# Designing a minibinder against a DUF7683 domain-containing protein

The target is a DUF7683 domain-containing protein from Gammaproteobacteria.

Target sequence: MTHVIYAFDRSTEALIFEVPISAENIEQLRVIMKWNDAEDELYGYDLDFQQLAQLETLTGKYFYDPQYDYQLASYGN

Starting binder: RSKLEEFLEEFRDYFSERTRKQLEEAVRNNEPYIGRLIDPNGKRLLVRYEREDNVGFIELLRGGKTERYVIDQ

This is the structural model for those sequences.
């Protein structure tokens, strides 16, 4: 299962960048997203400011910009 | 009809006008693209266009499933 944060420009809806979430962080990702069931991990989620702040701490990368909408994508191969 | 037009007609309710035009432009220019869609149930998913081995395809990325449509040969 792959997890990636995608940043889209609010005005253009264009993808600007992505932030992969490494597998070592999956347990904390589940806490941030408040996932209780395996099926919860199968959806895409809009991310709010609190979740983004927690994800910045988790990844050690500071990417927040109010010009962007952020979405967590979860998919498998 | 082209494969792209068939795809866009089948999923027309998933696309905003802007996303539809962006995907069409990306396919026309053979450029990678990732966009946001919303299905009829209000669930988010992603659409991805890319080329692999000189074949262009669109993928719908949702809920542990990847649906692939070959649109460019």

All structures and binding changes here are computed predictions, not measurements.

## Trial 1: R36D

Could R36D give the binder a tighter hold on the target?

Prediction: No, a looser hold. In the starting design, R36 on the binder's first strand packs against target F8 and forms salt bridges with target D46 and D69. The aspartate variant has no reliable pose, plausibly because a short, negative side chain now faces acidic partners. The starting design stays.

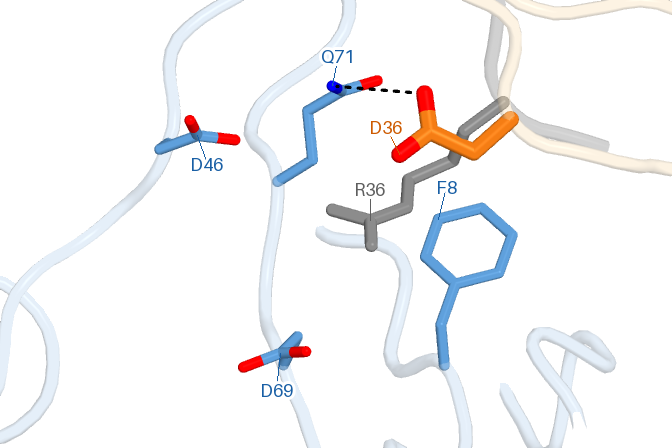
R36D near target F8, D46, D69 and Q71, with the old side chain gray, the new one orange and target residues blue. Here and below, any dashes link polar atoms that lie close in one sampled model; only those that persist from model to model count as bonds in the text.

## Trial 2: I34V and K43R

Could I34V with K43R cost the binder some of its grip?

Prediction: No, the grip tightens. On the first strand, I34 lies against target Y6 and L15, and the smaller valine adds target F8. On the second strand, K43 has no steady partner, whereas arginine stacks against target Y43 and hydrogen-bonds to it. Binder T19 loses its hydrogen bond to target E13. Neither mutation can be credited alone here, and both are carried forward.

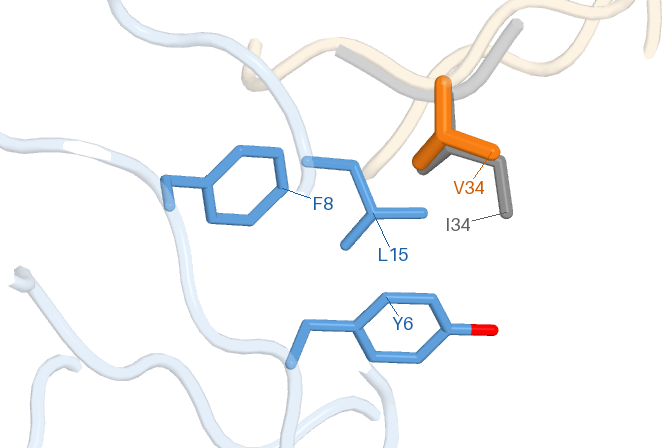
I34V beside target Y6, F8 and L15.

## Trial 3: T66D

Is binding to the target enhanced by T66D?

Prediction: Yes, enhanced. T66, in a binder loop, hydrogen-bonds to the backbone of target G76. Aspartate bonds instead to N77, the target's last residue, whose amide may suit a carboxylate partner. T66D joins the best design so far.

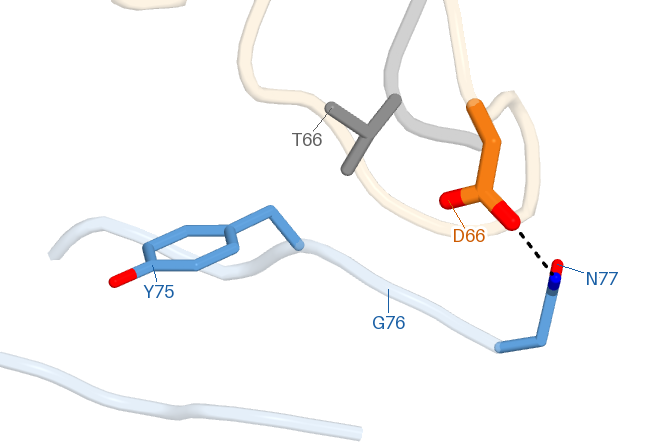
T66D beside target Y75, G76 and N77.

## Trial 4: R18M and L45Y

Could R18M with L45Y give the binder a tighter hold?

Prediction: No, a much looser hold. R18, on the binder's second helix, hydrogen-bonds to the backbone of target S11 and T12 and rests against T12 and E13. Binder L45, on the second strand, only grazes target Q71. The variant yields no dependable pose. Methionine cannot replace arginine's hydrogen bonds, but the bulky tyrosine may share the blame. Both are dropped.

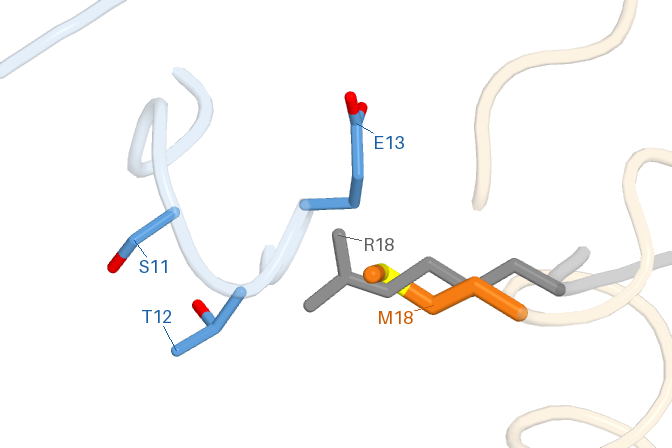
R18M near target S11, T12 and E13.

## Trial 5: R18K and R36K

Could R18K with R36K cost the binder some of its grip?

Prediction: Yes, the grip loosens. Binder K18 keeps the hydrogen bond to target S11 but loses the one to T12. Binder K36 still pairs with target D69 and touches F8, but trades Q71 for E13. Binder V34 loses target F8, and new hydrogen bonds from binder S16, T19 and D66 do not compensate. Charge alone seems insufficient at one or both positions, and the arginines stay.

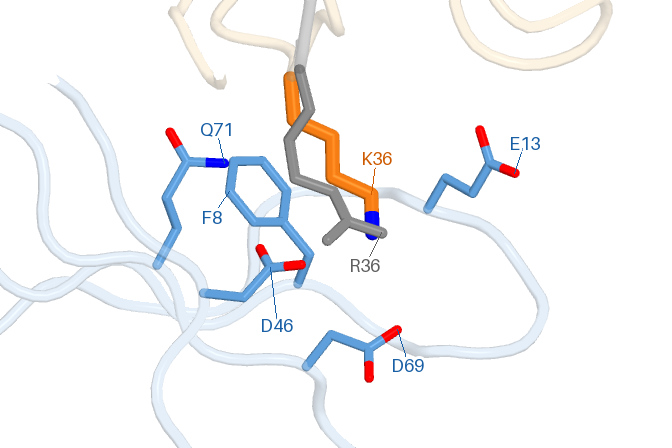
R36K among target F8, E13, D46, D69 and Q71.

## Trial 6: V34A

Is binding enhanced by the V34A variant?

Prediction: No, greatly diminished. Binder V34 sits against the hydrophobic patch of target Y6, F8 and L15. With alanine the complex cannot be placed with confidence, perhaps because a methyl group leaves the patch underfilled. Valine stays.

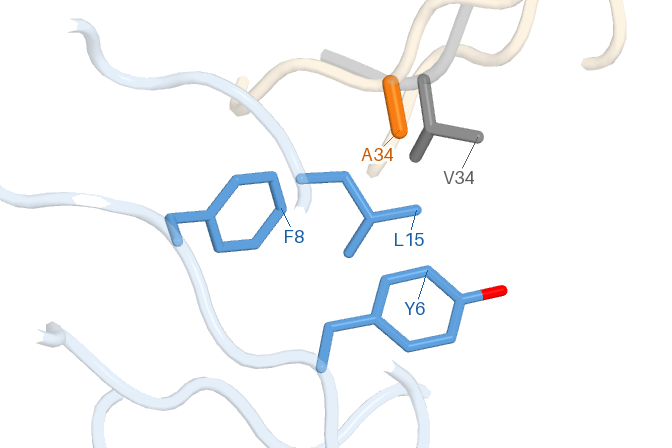
V34A near target Y6, F8 and L15.

## Trial 7: V34Y

Could V34Y give the binder a tighter hold?

Prediction: No, a far looser hold. The packing of binder V34 against target Y6, F8 and L15 gives way to an uncertain pose. Since isoleucine and valine fit while alanine and tyrosine fare badly, the site appears to need a medium-sized aliphatic side chain. The mutation is dropped.

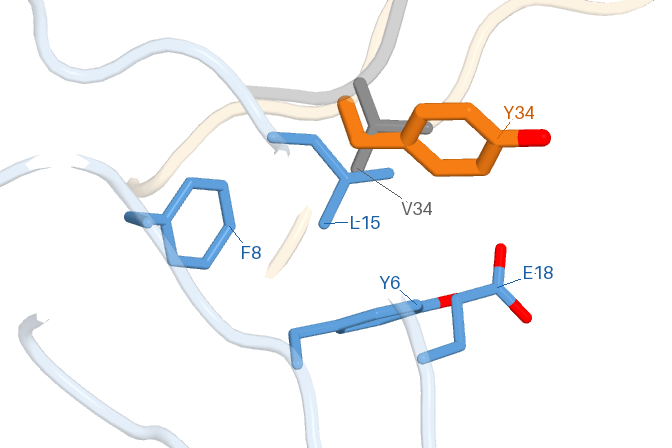
V34Y near target Y6, F8, L15 and E18.

## Trial 8: R44K

Could R44K cost the binder some of its grip?

Prediction: No, the grip tightens greatly. R44, on the binder's second strand, pairs backbone to backbone with target G44, forms a salt bridge with D46, and packs against G44 and Q71. Lysine keeps the pairing and the bridge while shifting its packing from Q71 to D46. Binder R18 also gains a salt bridge with target E13. The slimmer side chain may let the partners settle together more closely. R44K is carried forward.

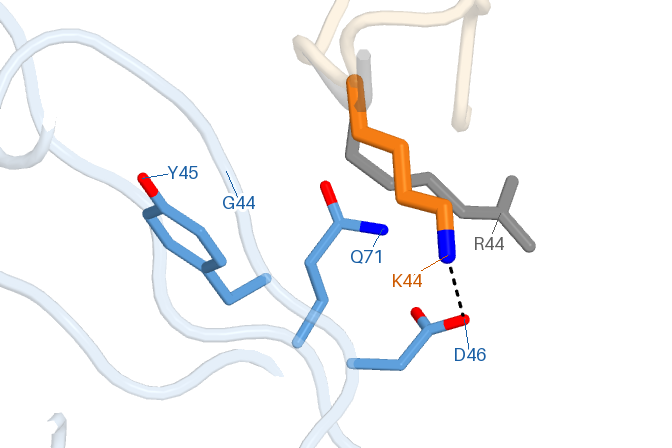
R44K beside target G44, Y45, D46 and Q71.

## Trial 9: L46K and L61V

Is binding enhanced by L46K with L61V?

Prediction: No, sharply diminished. L46, on the binder's second strand, nestles against target Y6, F8 and A73, while L61 on the third strand meets target Y75. No trustworthy pose emerges for the variant. Burying a charge could be costly, as could shortening the side chain at 61, and this trial cannot separate them. Both leucines stay.

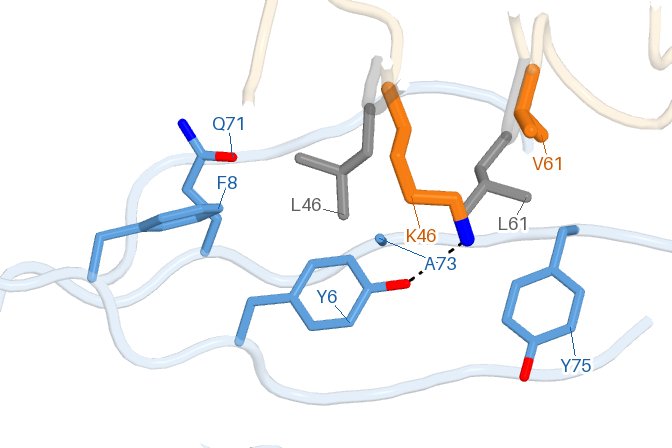
L46K and L61V near target Y6, F8, Q71, A73 and Y75.

## Trial 10: R62H

Could R62H give the binder a tighter hold?

Prediction: No, a looser hold. At this binder loop position, arginine and histidine alike only brush target L42, S74, Y75 and G76, so the contacts do not explain the loss. Arginine stays.

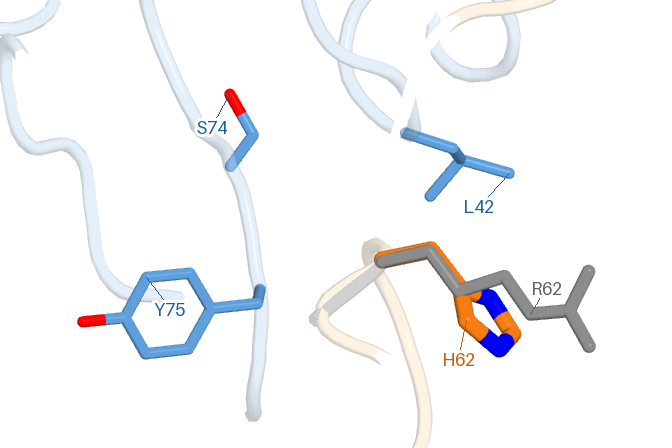
R62H beside target L42, S74 and Y75.

## Trial 11: R36G and L61V

Could R36G with L61V cost the binder some of its grip?

Prediction: Yes, the grip loosens greatly. Glycine removes the binder side chain that meets target F8 and D69, and valine shortens the one that meets target Y75. The resulting pose is unreliable. Either mutation could be responsible, and neither is kept.

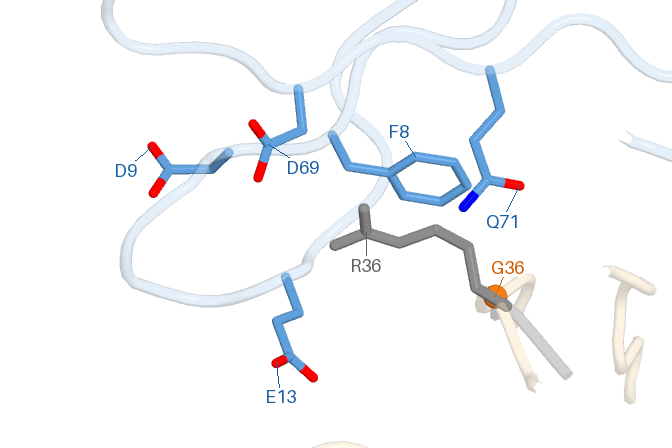
R36G near target F8, D9, E13, D69 and Q71.

## Trial 12: V34Y

Is binding enhanced by V34Y now that the binder carries K44?

Prediction: No, greatly diminished. Binder V34 still contacts target Y6, F8 and L15, and tyrosine again leaves no credible pose. The ring is probably too large here with either residue at binder position 44. Valine stays.

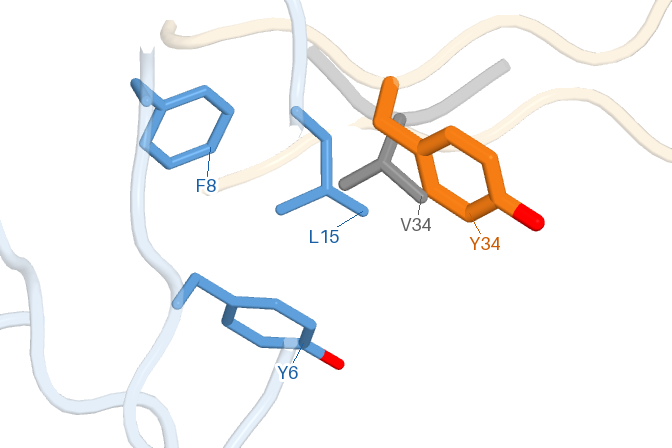
V34Y near target Y6, F8 and L15.

## Trial 13: R36Y and K44R

Could R36Y with K44R give the binder a tighter hold?

Prediction: No, a much looser hold. Tyrosine cannot reproduce the salt bridge from binder R36 to target D69, while K44R undoes the favorable lysine beside target G44 and D46. The variant has no well-defined pose. Earlier designs dock with R44, which casts suspicion on the tyrosine without isolating it. Both are dropped.

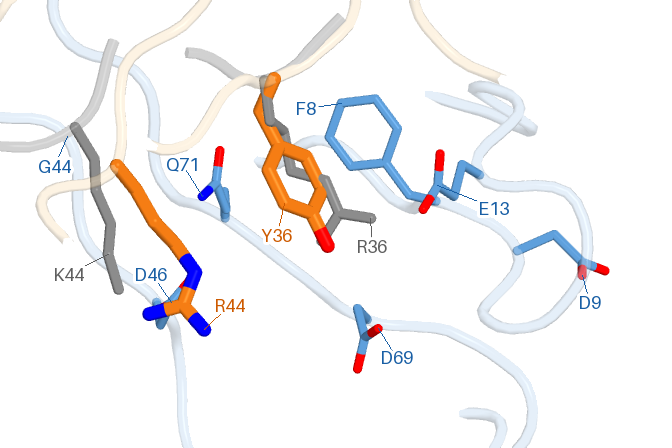
K44R and R36Y near target F8, D9, E13, G44, D46, D69 and Q71.

## Trial 14: R62G and G63V

Could R62G with G63V cost the binder some of its grip?

Prediction: Yes, the grip loosens greatly. Binder G63 makes backbone hydrogen bonds with target L42 and S74, whereas valine merely skims L42 and Y43. Position 62 touches the target lightly before and after. Binder K44 loses its backbone pairing with target G44 and its packing on G44 and D46, despite added packing by binder R36 and R48. The loop may need a shape that glycine at 63 permits, though R62G could contribute. Neither is kept.

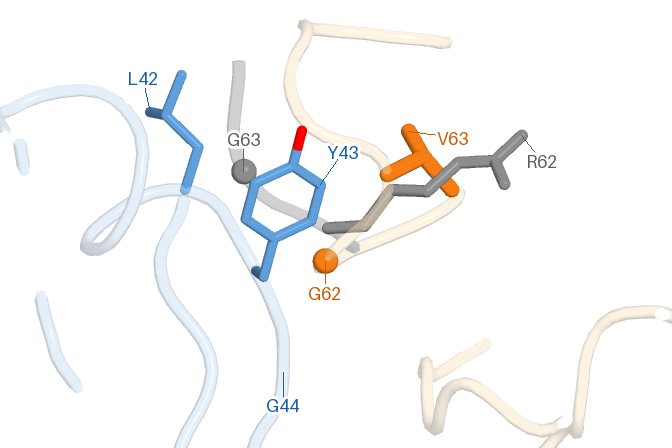
G63V and R62G near target L42, Y43 and G44, with the old binder laid onto the new pose.

## Trial 15: R43K

Is binding enhanced by the R43K variant?

Prediction: No, essentially unaltered. Lysine at binder position 43 keeps the packing against target Y43 but gives up the hydrogen bond, which therefore seems dispensable. This hints that I34V matters more in trial 2, although the surrounding design now differs. The best design so far keeps R43.

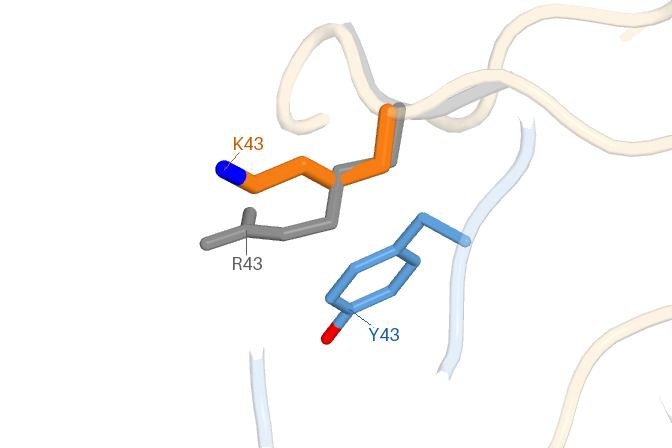
R43K beside target Y43.

## Trial 16: L46S

Could L46S give the binder a tighter hold?

Prediction: No, the hold stays similar. Serine gives up leucine's packing on target Y6, F8 and A73 and hydrogen-bonds to Q71. Meanwhile binder L61 reaches target Y6, binder R36 leans on Q71, and binder R48 hydrogen-bonds to Y75. These gains may offset the lost packing. Leucine stays.

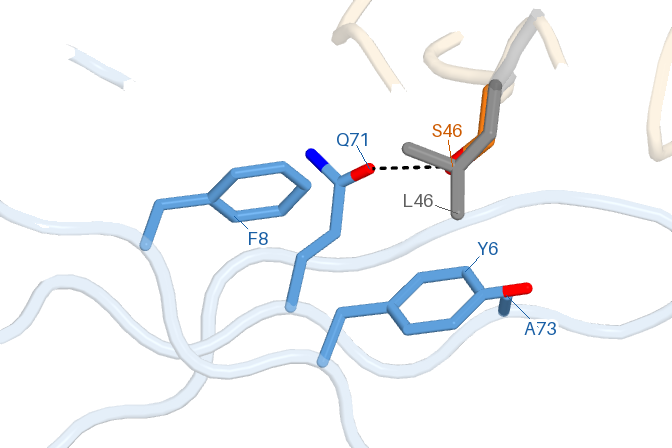
L46S among target Y6, F8, Q71 and A73.

## Trial 17: K44Y

Could K44Y cost the binder some of its grip?

Prediction: Yes, the grip loosens greatly, and no convincing pose remains. Tyrosine lacks the charge that both lysine and arginine offer target D46, and its ring may crowd the backbone pairing at target G44. Lysine stays.

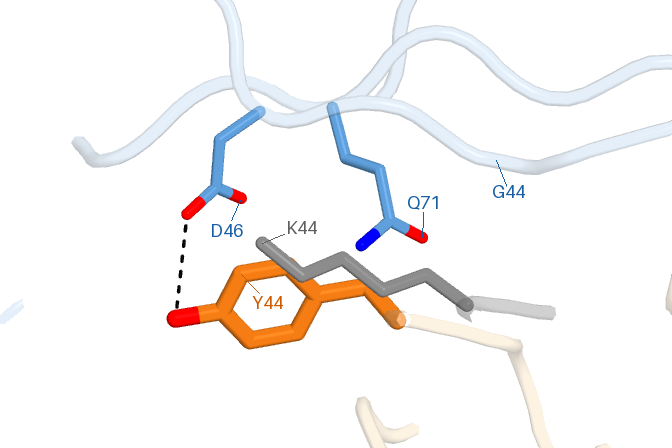
K44Y near target G44, D46 and Q71.

## Trial 18: L46I

Is binding enhanced by the L46I variant?

Prediction: No, diminished. Isoleucine keeps target F8 but loses Y6 and A73, while binder R36 gains packing on target Q71. Since serine is tolerated, lost packing alone is a poor explanation. Isoleucine's branch near the backbone may fit awkwardly, and it offers no compensating hydrogen bond. Leucine stays.

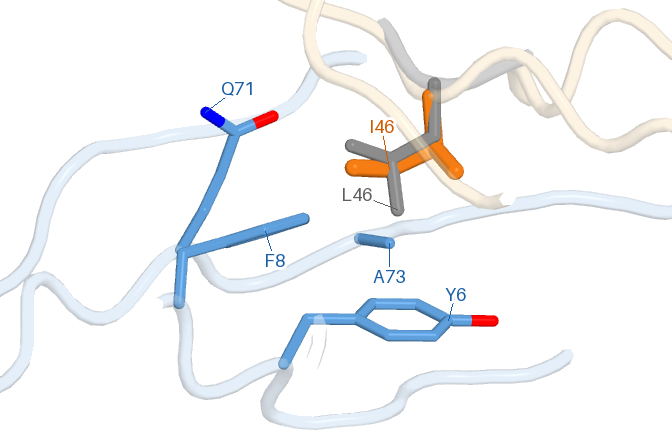
L46I among target Y6, F8, Q71 and A73.

## Trial 19: Q22M

Could Q22M give the binder a tighter hold?

Prediction: No, a far looser hold. Q22, on the binder's second helix, hydrogen-bonds to the backbone of target T12. Methionine only rests against target E13. The amide's bond probably helps anchor the helix, so glutamine stays.

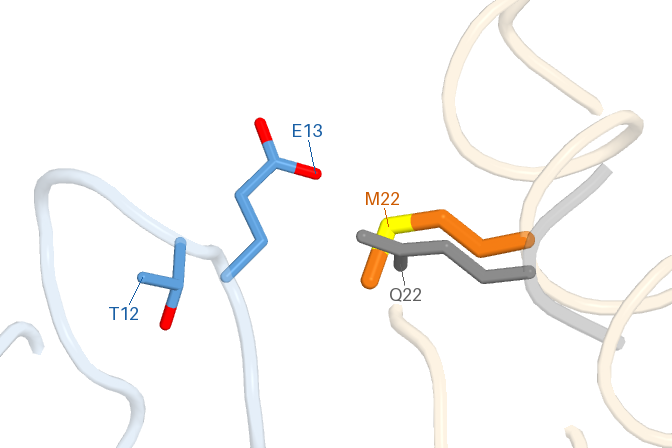
Q22M beside target T12 and E13.

## The final design

The best design overall comes from trial 8. It carries I34V, K43R, R44K and T66D, and is predicted to bind far better than the starting design, with a confidently modelled interface.

Final binder: RSKLEEFLEEFRDYFSERTRKQLEEAVRNNEPYVGRLIDPNGRKLLVRYEREDNVGFIELLRGGKDERYVIDQ

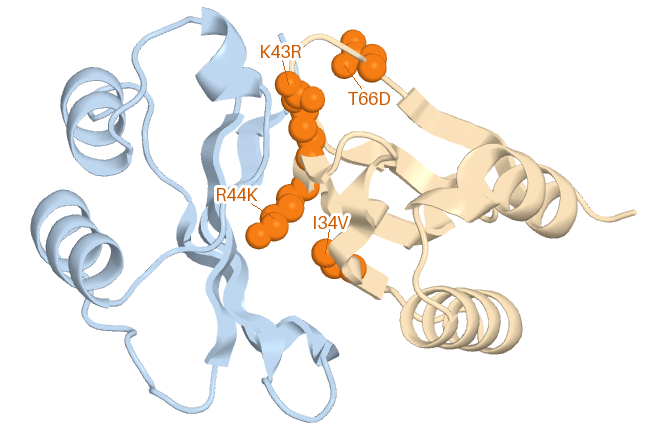
The final complex, with the target pale blue, the binder pale orange and the side chains that differ from the start as orange spheres.

## What this target wants from a binder

At the target's hydrophobic patch of Y6, F8 and L15, the predictions favor a medium-sized aliphatic residue at binder position 34, with valine in the best design and both alanine and tyrosine to be avoided. Nearby, binder position 46 takes leucine or serine, but isoleucine fares worse.

The target's acidic residues call for positive partners: binder K44 for D46, R36 for D69 and R18 for E13. Lysine clearly beats arginine at 44, and tyrosine there or aspartate at 36 is disfavored. Binder R18 and Q22 also hydrogen-bond to the target's S11–T12 backbone, and methionine is a poor substitute at 22.

Backbone pairing completes the modelled interface, joining binder K44 to target G44, binder G63 to target L42 and S74, and binder G64 to target G76. In that binder loop, the predictions favor arginine over histidine at 62 and aspartate over threonine at 66, although D66 has no steady contact in the final model. Binder position 43 accepts arginine or lysine against target Y43. Binder R18, G63 and L61, which packs on target Y75, look worth keeping, but they are only ever changed alongside other mutations.